The target was a lamin tail domain-containing protein from Myxococcia.

Target sequence: MPLVFEEVHATSERKKVNEEWFVLANHGSSPVNTAGLNVIVAPRGKRGSVLGQIDPGFVLQPGEKILILSGSPGKKSQGTPPERPGLKTYYLFSPVPLLAGDGTTIRWTLNQVDVAKVTYAAAALDGVTAAVTDGGAPEPAL

Starting nanobody, numbered sequentially along the chain: QVQLVESGGGLVQVGGSLRLSCVVSGSIDSIYNMGWYRQAPGKRREMVADILSNGSTDYAGSVKGRFTISRDNAKKTSYLQMNNVKPEDTGVYYCRLITVNRYWGQGTQVTVSS

Co-folded model of the target and the binder:
Amino acid sequence: MPLVFEEVHATSERKKVNEEWFVLANHGSSPVNTAGLNVIVAPRGKRGSVLGQIDPGFVLQPGEKILILSGSPGKKSQGTPPERPGLKTYYLFSPVPLLAGDGTTIRWTLNQVDVAKVTYAAAALDGVTAAVTDGGAPEPAL
Amino acid sequence: QVQLVESGGGLVQVGGSLRLSCVVSGSIDSIYNMGWYRQAPGKRREMVADILSNGSTDYAGSVKGRFTISRDNAKKTSYLQMNNVKPEDTGVYYCRLITVNRYWGQGTQVTVSS
């Protein structure tokens, strides 16, 4: 999968939809167009459901990153987005957060094929994985 | 097996400079991203800077203009040049490596003193 979720951040309050956000990067060698991809969300141990499609979408060039915010632009009631002034921003226009807690899986799919996939790890620094290094320190606790 | 070895942490005066290094040892894919995260006591952990395999960079707003990330691909090393440091830059700095797998260093302490 050329698209990689490098960061996943959950909101502490469900109404603050824009405090849920993701960083998506293109690790591939070709541009990826996200228009029309299905967003599928599965709580830990549960069947996923389609929450919507990516519309109008965006093109992510090789080596490019983008900040994905779950909510809508300019809605102060949805909380404060992170300060990433060098990143482009894309809003999902979801009325609610996608993450249903630790272990939630998100898939962006085309014709049931994964284009991007992530499992939320609440204990991880980047929200994606618990790091393990040979002889190194364990991932710091939240 | 892959190891990340961090160095360059320590004490630094407010407004001073410090350079962190992270060396990757072991066999890894030719395409990889590197970056730095930090965590201060009682604070949320945060991304500081990332550098992609193509050289593109990304910074947290709190450090942009003060910190510079770079990489030396021949040495499989990333550097974080920290300039004009502030008390809020105090914390443990962790190197991150992303390939098909994700790796973290053990962390190096940076303490900014007045």

All structures and binding outcomes here were predicted by computation, and none was measured in an experiment.

## Candidate 1: N to E at position 33

Changing N to E at position 33, in the binder's CDR1, was predicted to weaken binding. N33 had hydrogen-bonded to target E6 and H27, whereas the variant could not be placed on the target with confidence. A longer, negatively charged side chain probably sat poorly beside the acidic E6. The starting design remained the parent sequence.

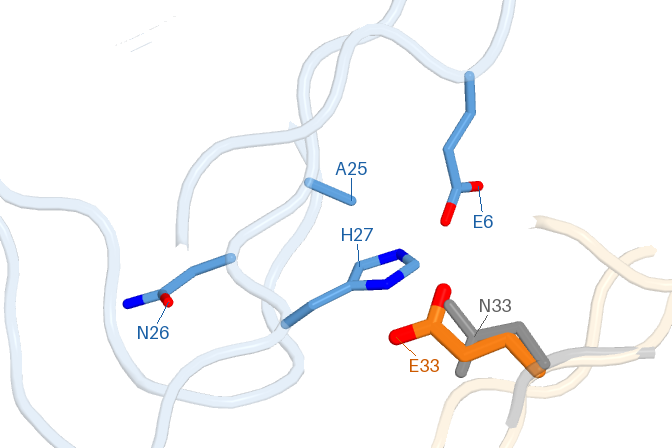
N to E at position 33, overlaid on the parent's pose, with the old side chain gray, the new one orange and target E6, A25, N26 and H27 blue. Here and below, any dashes link polar atoms that lie close in one sampled model; only those that persist from model to model count as bonds in the text.

## Candidate 2: R to H at position 102

In CDR3, R to H at position 102 was expected to hurt binding and was dropped. The arginine had hydrogen-bonded to the backbone of target F5 and rested against V128 and T129. With histidine, no reliable binding arrangement emerged, perhaps because this shorter, mostly neutral residue lacked arginine's reach and charge.

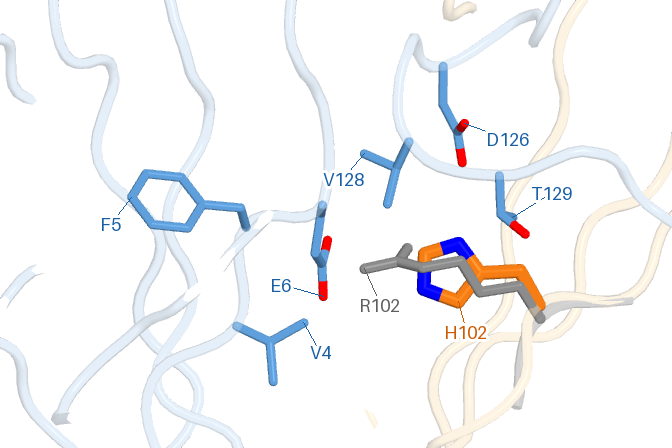
R to H at position 102, overlaid on the parent's pose, near target F5, E6, D126, V128 and T129.

## Candidate 3: Y to I at position 103

The CDR3 replacement Y to I at position 103 was predicted to diminish binding. Y103 had only grazed target A131, yet the variant's placement became uncertain. So slight a contact did not explain the loss, and tyrosine was retained.

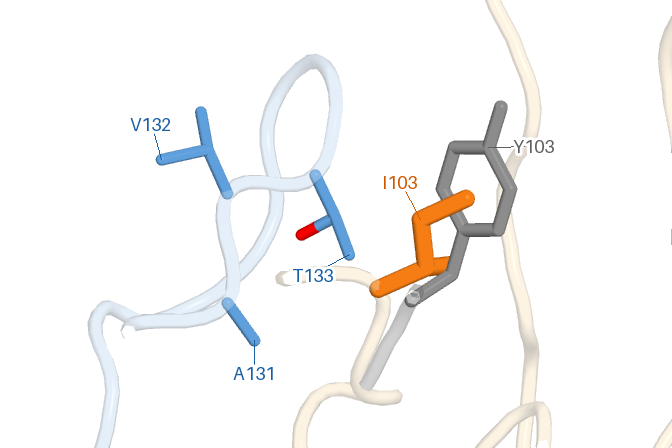
Y to I at position 103, overlaid on the parent's pose, with target A131, V132 and T133.

## Candidate 4: S to E at position 30

Changing S to E at position 30, in CDR1, was predicted to boost binding greatly. Neither residue made a steady contact with the target. Elsewhere, binder Y32 settled against target H27 and binder R102 gained a hydrogen bond to the backbone of target E6. Binder N33 lost its hydrogen bond to H27, and binder N54 lost its packing against target G63. The benefit may therefore have come indirectly, through a shift in how the loops sat. This candidate became the parent sequence.

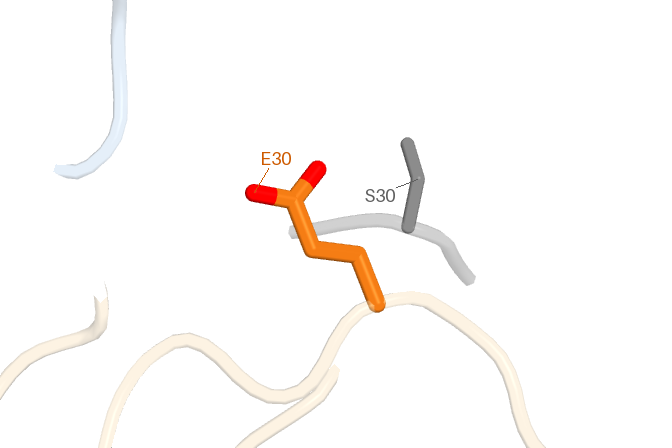
S to E at position 30, with no target residue close enough to be drawn.

## Candidate 5: V to E at position 100

In CDR3, V to E at position 100 was expected to leave binding about the same. Neither side chain engaged the target steadily, and a hydrogen bond gained between binder R44 and target H9 brought no clear benefit. The replacement was not kept.

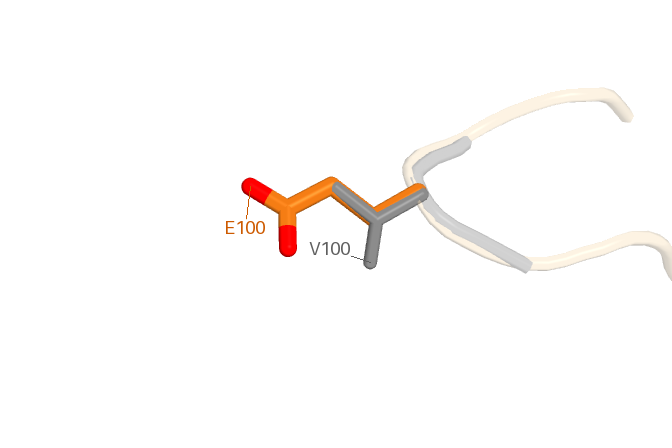
V to E at position 100, with no target residue within drawing range.

## Candidate 6: N to E at position 33

Tried on the parent sequence carrying E30, N to E at position 33 was predicted to weaken binding sharply. N33 had still hydrogen-bonded to target E6, and the variant had no dependable bound position. Since the bond to target H27 was already absent, this pointed to a mismatch with E6, in size or charge, as the likelier problem. N33 stayed.

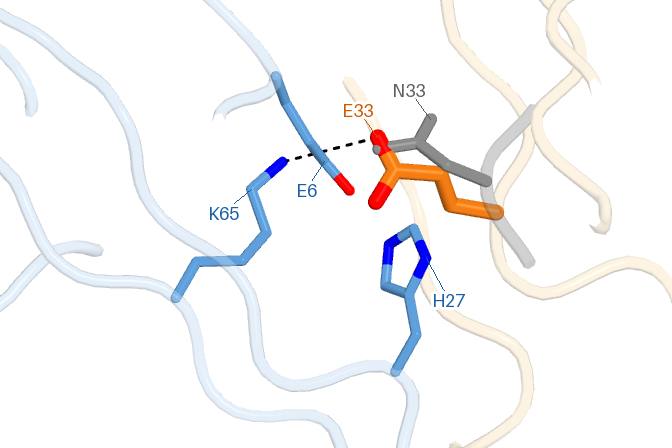
N to E at position 33, with target E6, H27 and K65.

## Candidate 7: Y to F at position 103

The replacement Y to F at position 103 was expected to hurt binding badly and was discarded. Y103 had no steady target contact in this parent, yet removing just its hydroxyl left the complex uncertain. The contacts offered no explanation. Both isoleucine and phenylalanine lacked that hydroxyl, which might have supported the binder's own structure.

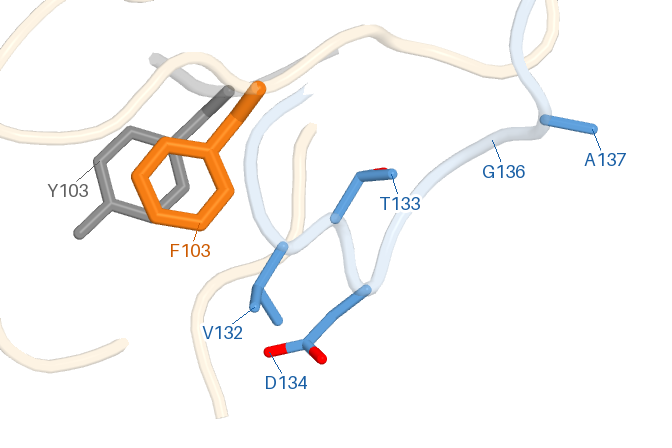
Y to F at position 103, with target V132, T133, D134, G136 and A137.

## Candidate 8: Y to W at position 59

In CDR2, Y to W at position 59 was predicted to make little difference to binding. Tyrosine had brushed target E83, R84 and P85, while the larger tryptophan packed against P85. Binder N33 also gained packing against target E6, and binder R44 a hydrogen bond to target H9. These added contacts brought no clear advantage, so the parent sequence stood.

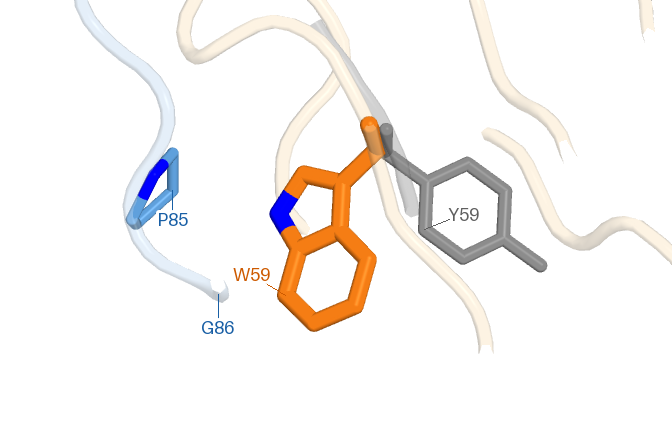
Y to W at position 59, beside target P85 and G86.

## Candidate 9: L to M at position 52

Changing L to M at position 52, in CDR2, was predicted to strengthen binding. Both residues lay against target G63 and K65, and binder N33 gained packing against target E6. That gain had also appeared in candidate 8 without benefit, so a likelier reason was that flexible, unbranched methionine fitted better over the glycine and the lysine's hydrocarbon stem. The parent sequence now carried E30 and M52.

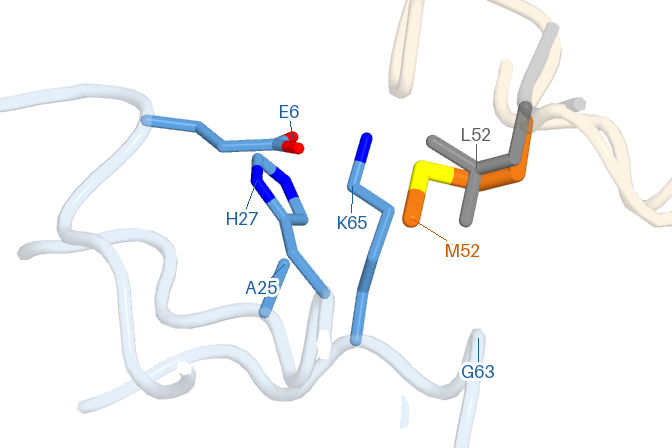
L to M at position 52, with target E6, A25, H27, G63 and K65.

## Candidate 10: R to Q at position 102

The replacement R to Q at position 102 was predicted to diminish binding greatly. In this parent, R102 hydrogen-bonded to the backbone of target F5 and E6, packed against E6 and V128, and formed a salt bridge with D126. The glutamine variant could not be positioned reliably. Together with the histidine result, this suggested that the acidic patch needed a long, positively charged hydrogen-bond donor. Arginine was kept.

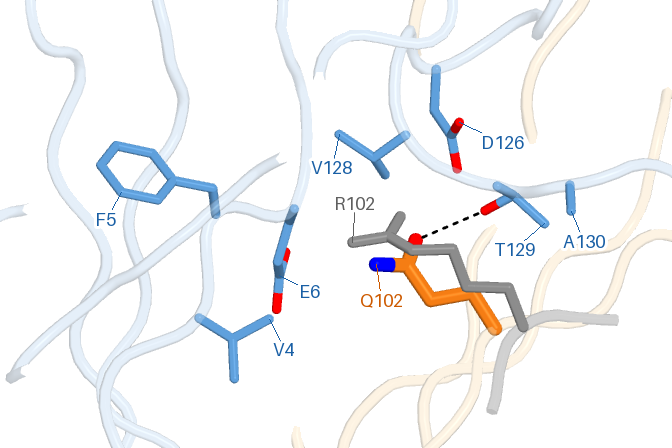
R to Q at position 102, near target F5, E6, D126 and V128.

## Candidate 11: Y to S at position 59

Changing Y to S at position 59 was expected neither to help nor to hurt binding. Serine, like tyrosine, only skimmed target E83, R84 and P85, suggesting that the aromatic ring contributed little. The parent sequence was unchanged.

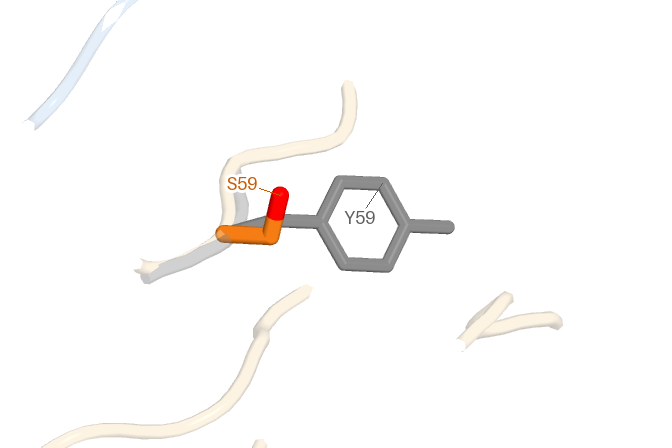
Y to S at position 59, with no target residue near enough to show.

## Candidate 12: I to N at position 98

In CDR3, I to N at position 98 was predicted to weaken binding substantially and was not carried forward. Isoleucine had packed against target E6 and H27, while asparagine hardly reached E6. Binder N33 and D58 lost their packing against target E6 and K65, respectively, and binder D50 no longer sat close to target E7. The polar amide probably could not replace the nonpolar surface that isoleucine offered to the glutamate's stem and the histidine ring.

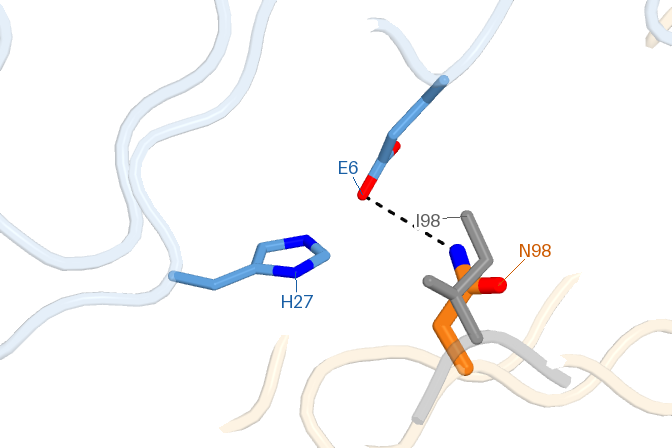
I to N at position 98, with target E6 and H27.

## Candidate 13: D to E at position 50

The CDR2 replacement D to E at position 50 was expected to hurt binding severely. D50 had formed a salt bridge with target K65 while lying near the like charges of E6 and E7. Glutamate gave no trustworthy complex. Its extra methylene may have pushed the charge toward those acids or out of line with K65. Aspartate remained.

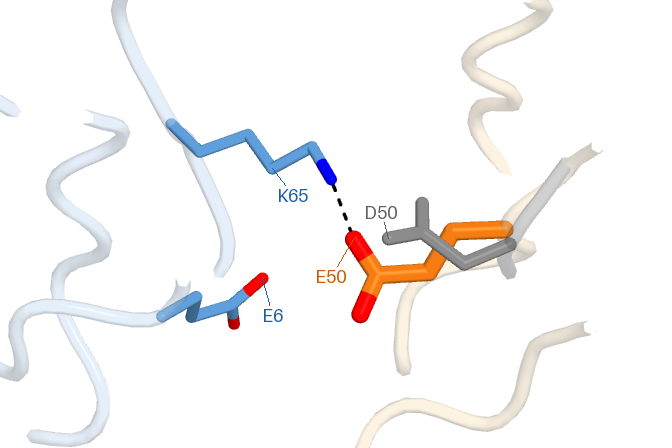
D to E at position 50, with target E6 and K65.

## Candidate 14: N to Y at position 33

Changing N to Y at position 33 was predicted to diminish binding sharply, and the change was dropped. N33 had both hydrogen-bonded to and packed against target E6, whereas the variant's placement was unresolved. Since neutral tyrosine and charged glutamate both fared poorly, the site probably depended on asparagine's compact size and bonding geometry.

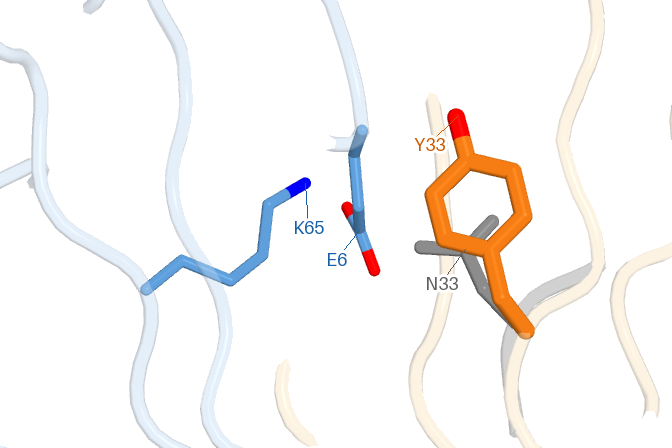
N to Y at position 33, overlaid on the parent's pose, with target E6 and K65.

## Candidate 15: Y to F at position 59

The replacement Y to F at position 59 left predicted binding essentially unchanged and was not adopted. Phenylalanine kept the same faint contact with target E83, R84 and P85. Binder D58 lost its packing against target K65 at no evident cost.

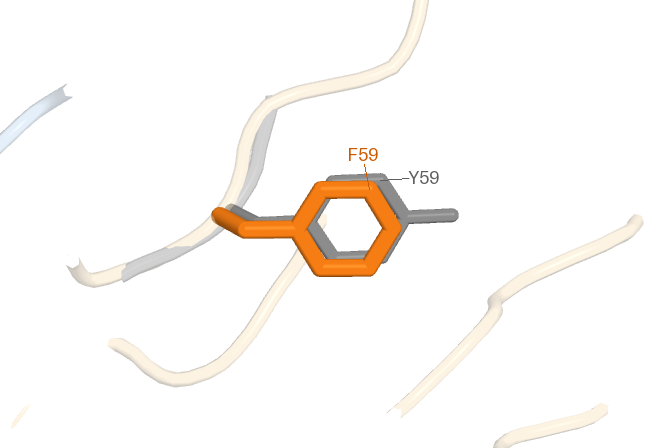
Y to F at position 59, with no target residue close enough to appear.

## Candidate 16: M to F at position 52

Changing M to F at position 52 was predicted to weaken binding greatly. Methionine had rested on target G63 and K65, but the phenylalanine variant found no convincing fit. As leucine and methionine had both been accommodated, the rigid ring was probably too bulky. M52 was retained.

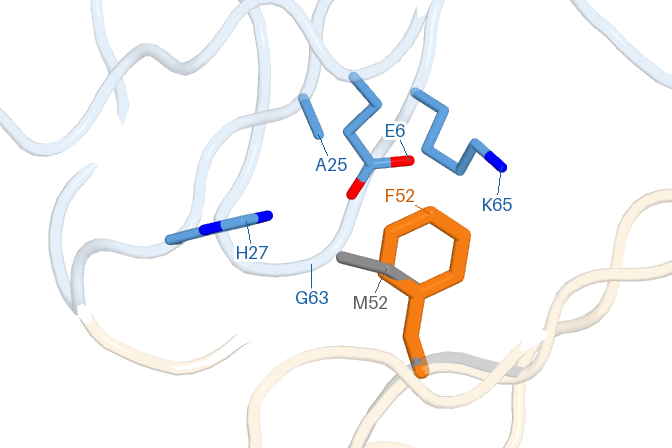
M to F at position 52, overlaid on the parent's pose, with target E6, A25, H27, G63 and K65.

## The resulting design

The best design was candidate 9, which combined S to E at position 30 with L to M at position 52. It had a confidently modelled interface and was predicted to bind far better than the starting nanobody.

Final sequence: QVQLVESGGGLVQVGGSLRLSCVVSGSIDEIYNMGWYRQAPGKRREMVADIMSNGSTDYAGSVKGRFTISRDNAKKTSYLQMNNVKPEDTGVYYCRLITVNRYWGQGTQVTVSS

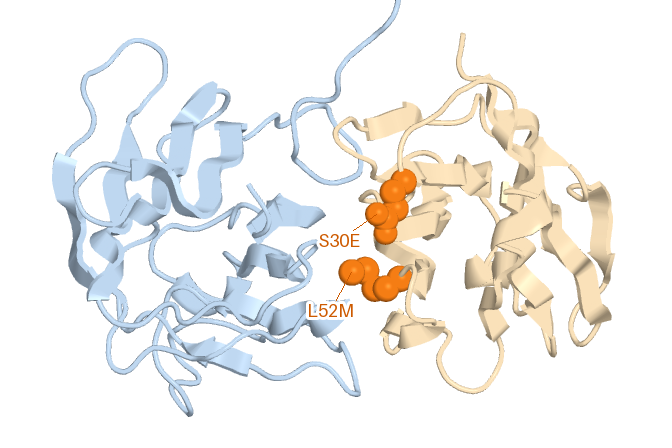
The whole final complex, with the target pale blue, the binder pale orange and the side chains that differ from the start as orange spheres.

## What this target wanted from a binder

The predictions favored a close fit around target E6: a compact, hydrogen-bonding asparagine at binder position 33, a nonpolar isoleucine at 98, and an arginine at 102 that reached both the target backbone and D126. Beside target K65, they favored a short acid at binder position 50 and a flexible hydrophobic chain at 52. They also preferred binder E30 and Y103, although direct contacts explained neither.

Other modelled contacts were never tested by replacement. Binder D58 formed salt bridges with target K65 and R84, and binder R96 with target D126. Framework residues Y37, R45, Y94 and W104 gathered around target L125.

Binder position 59 accepted small and aromatic residues alike, and 100 accepted glutamate, all without gain. The changes to avoid, according to the predictions, were larger side chains at 33 or 50, an aromatic ring at 52, a polar residue at 98, and the loss of R102 or Y103.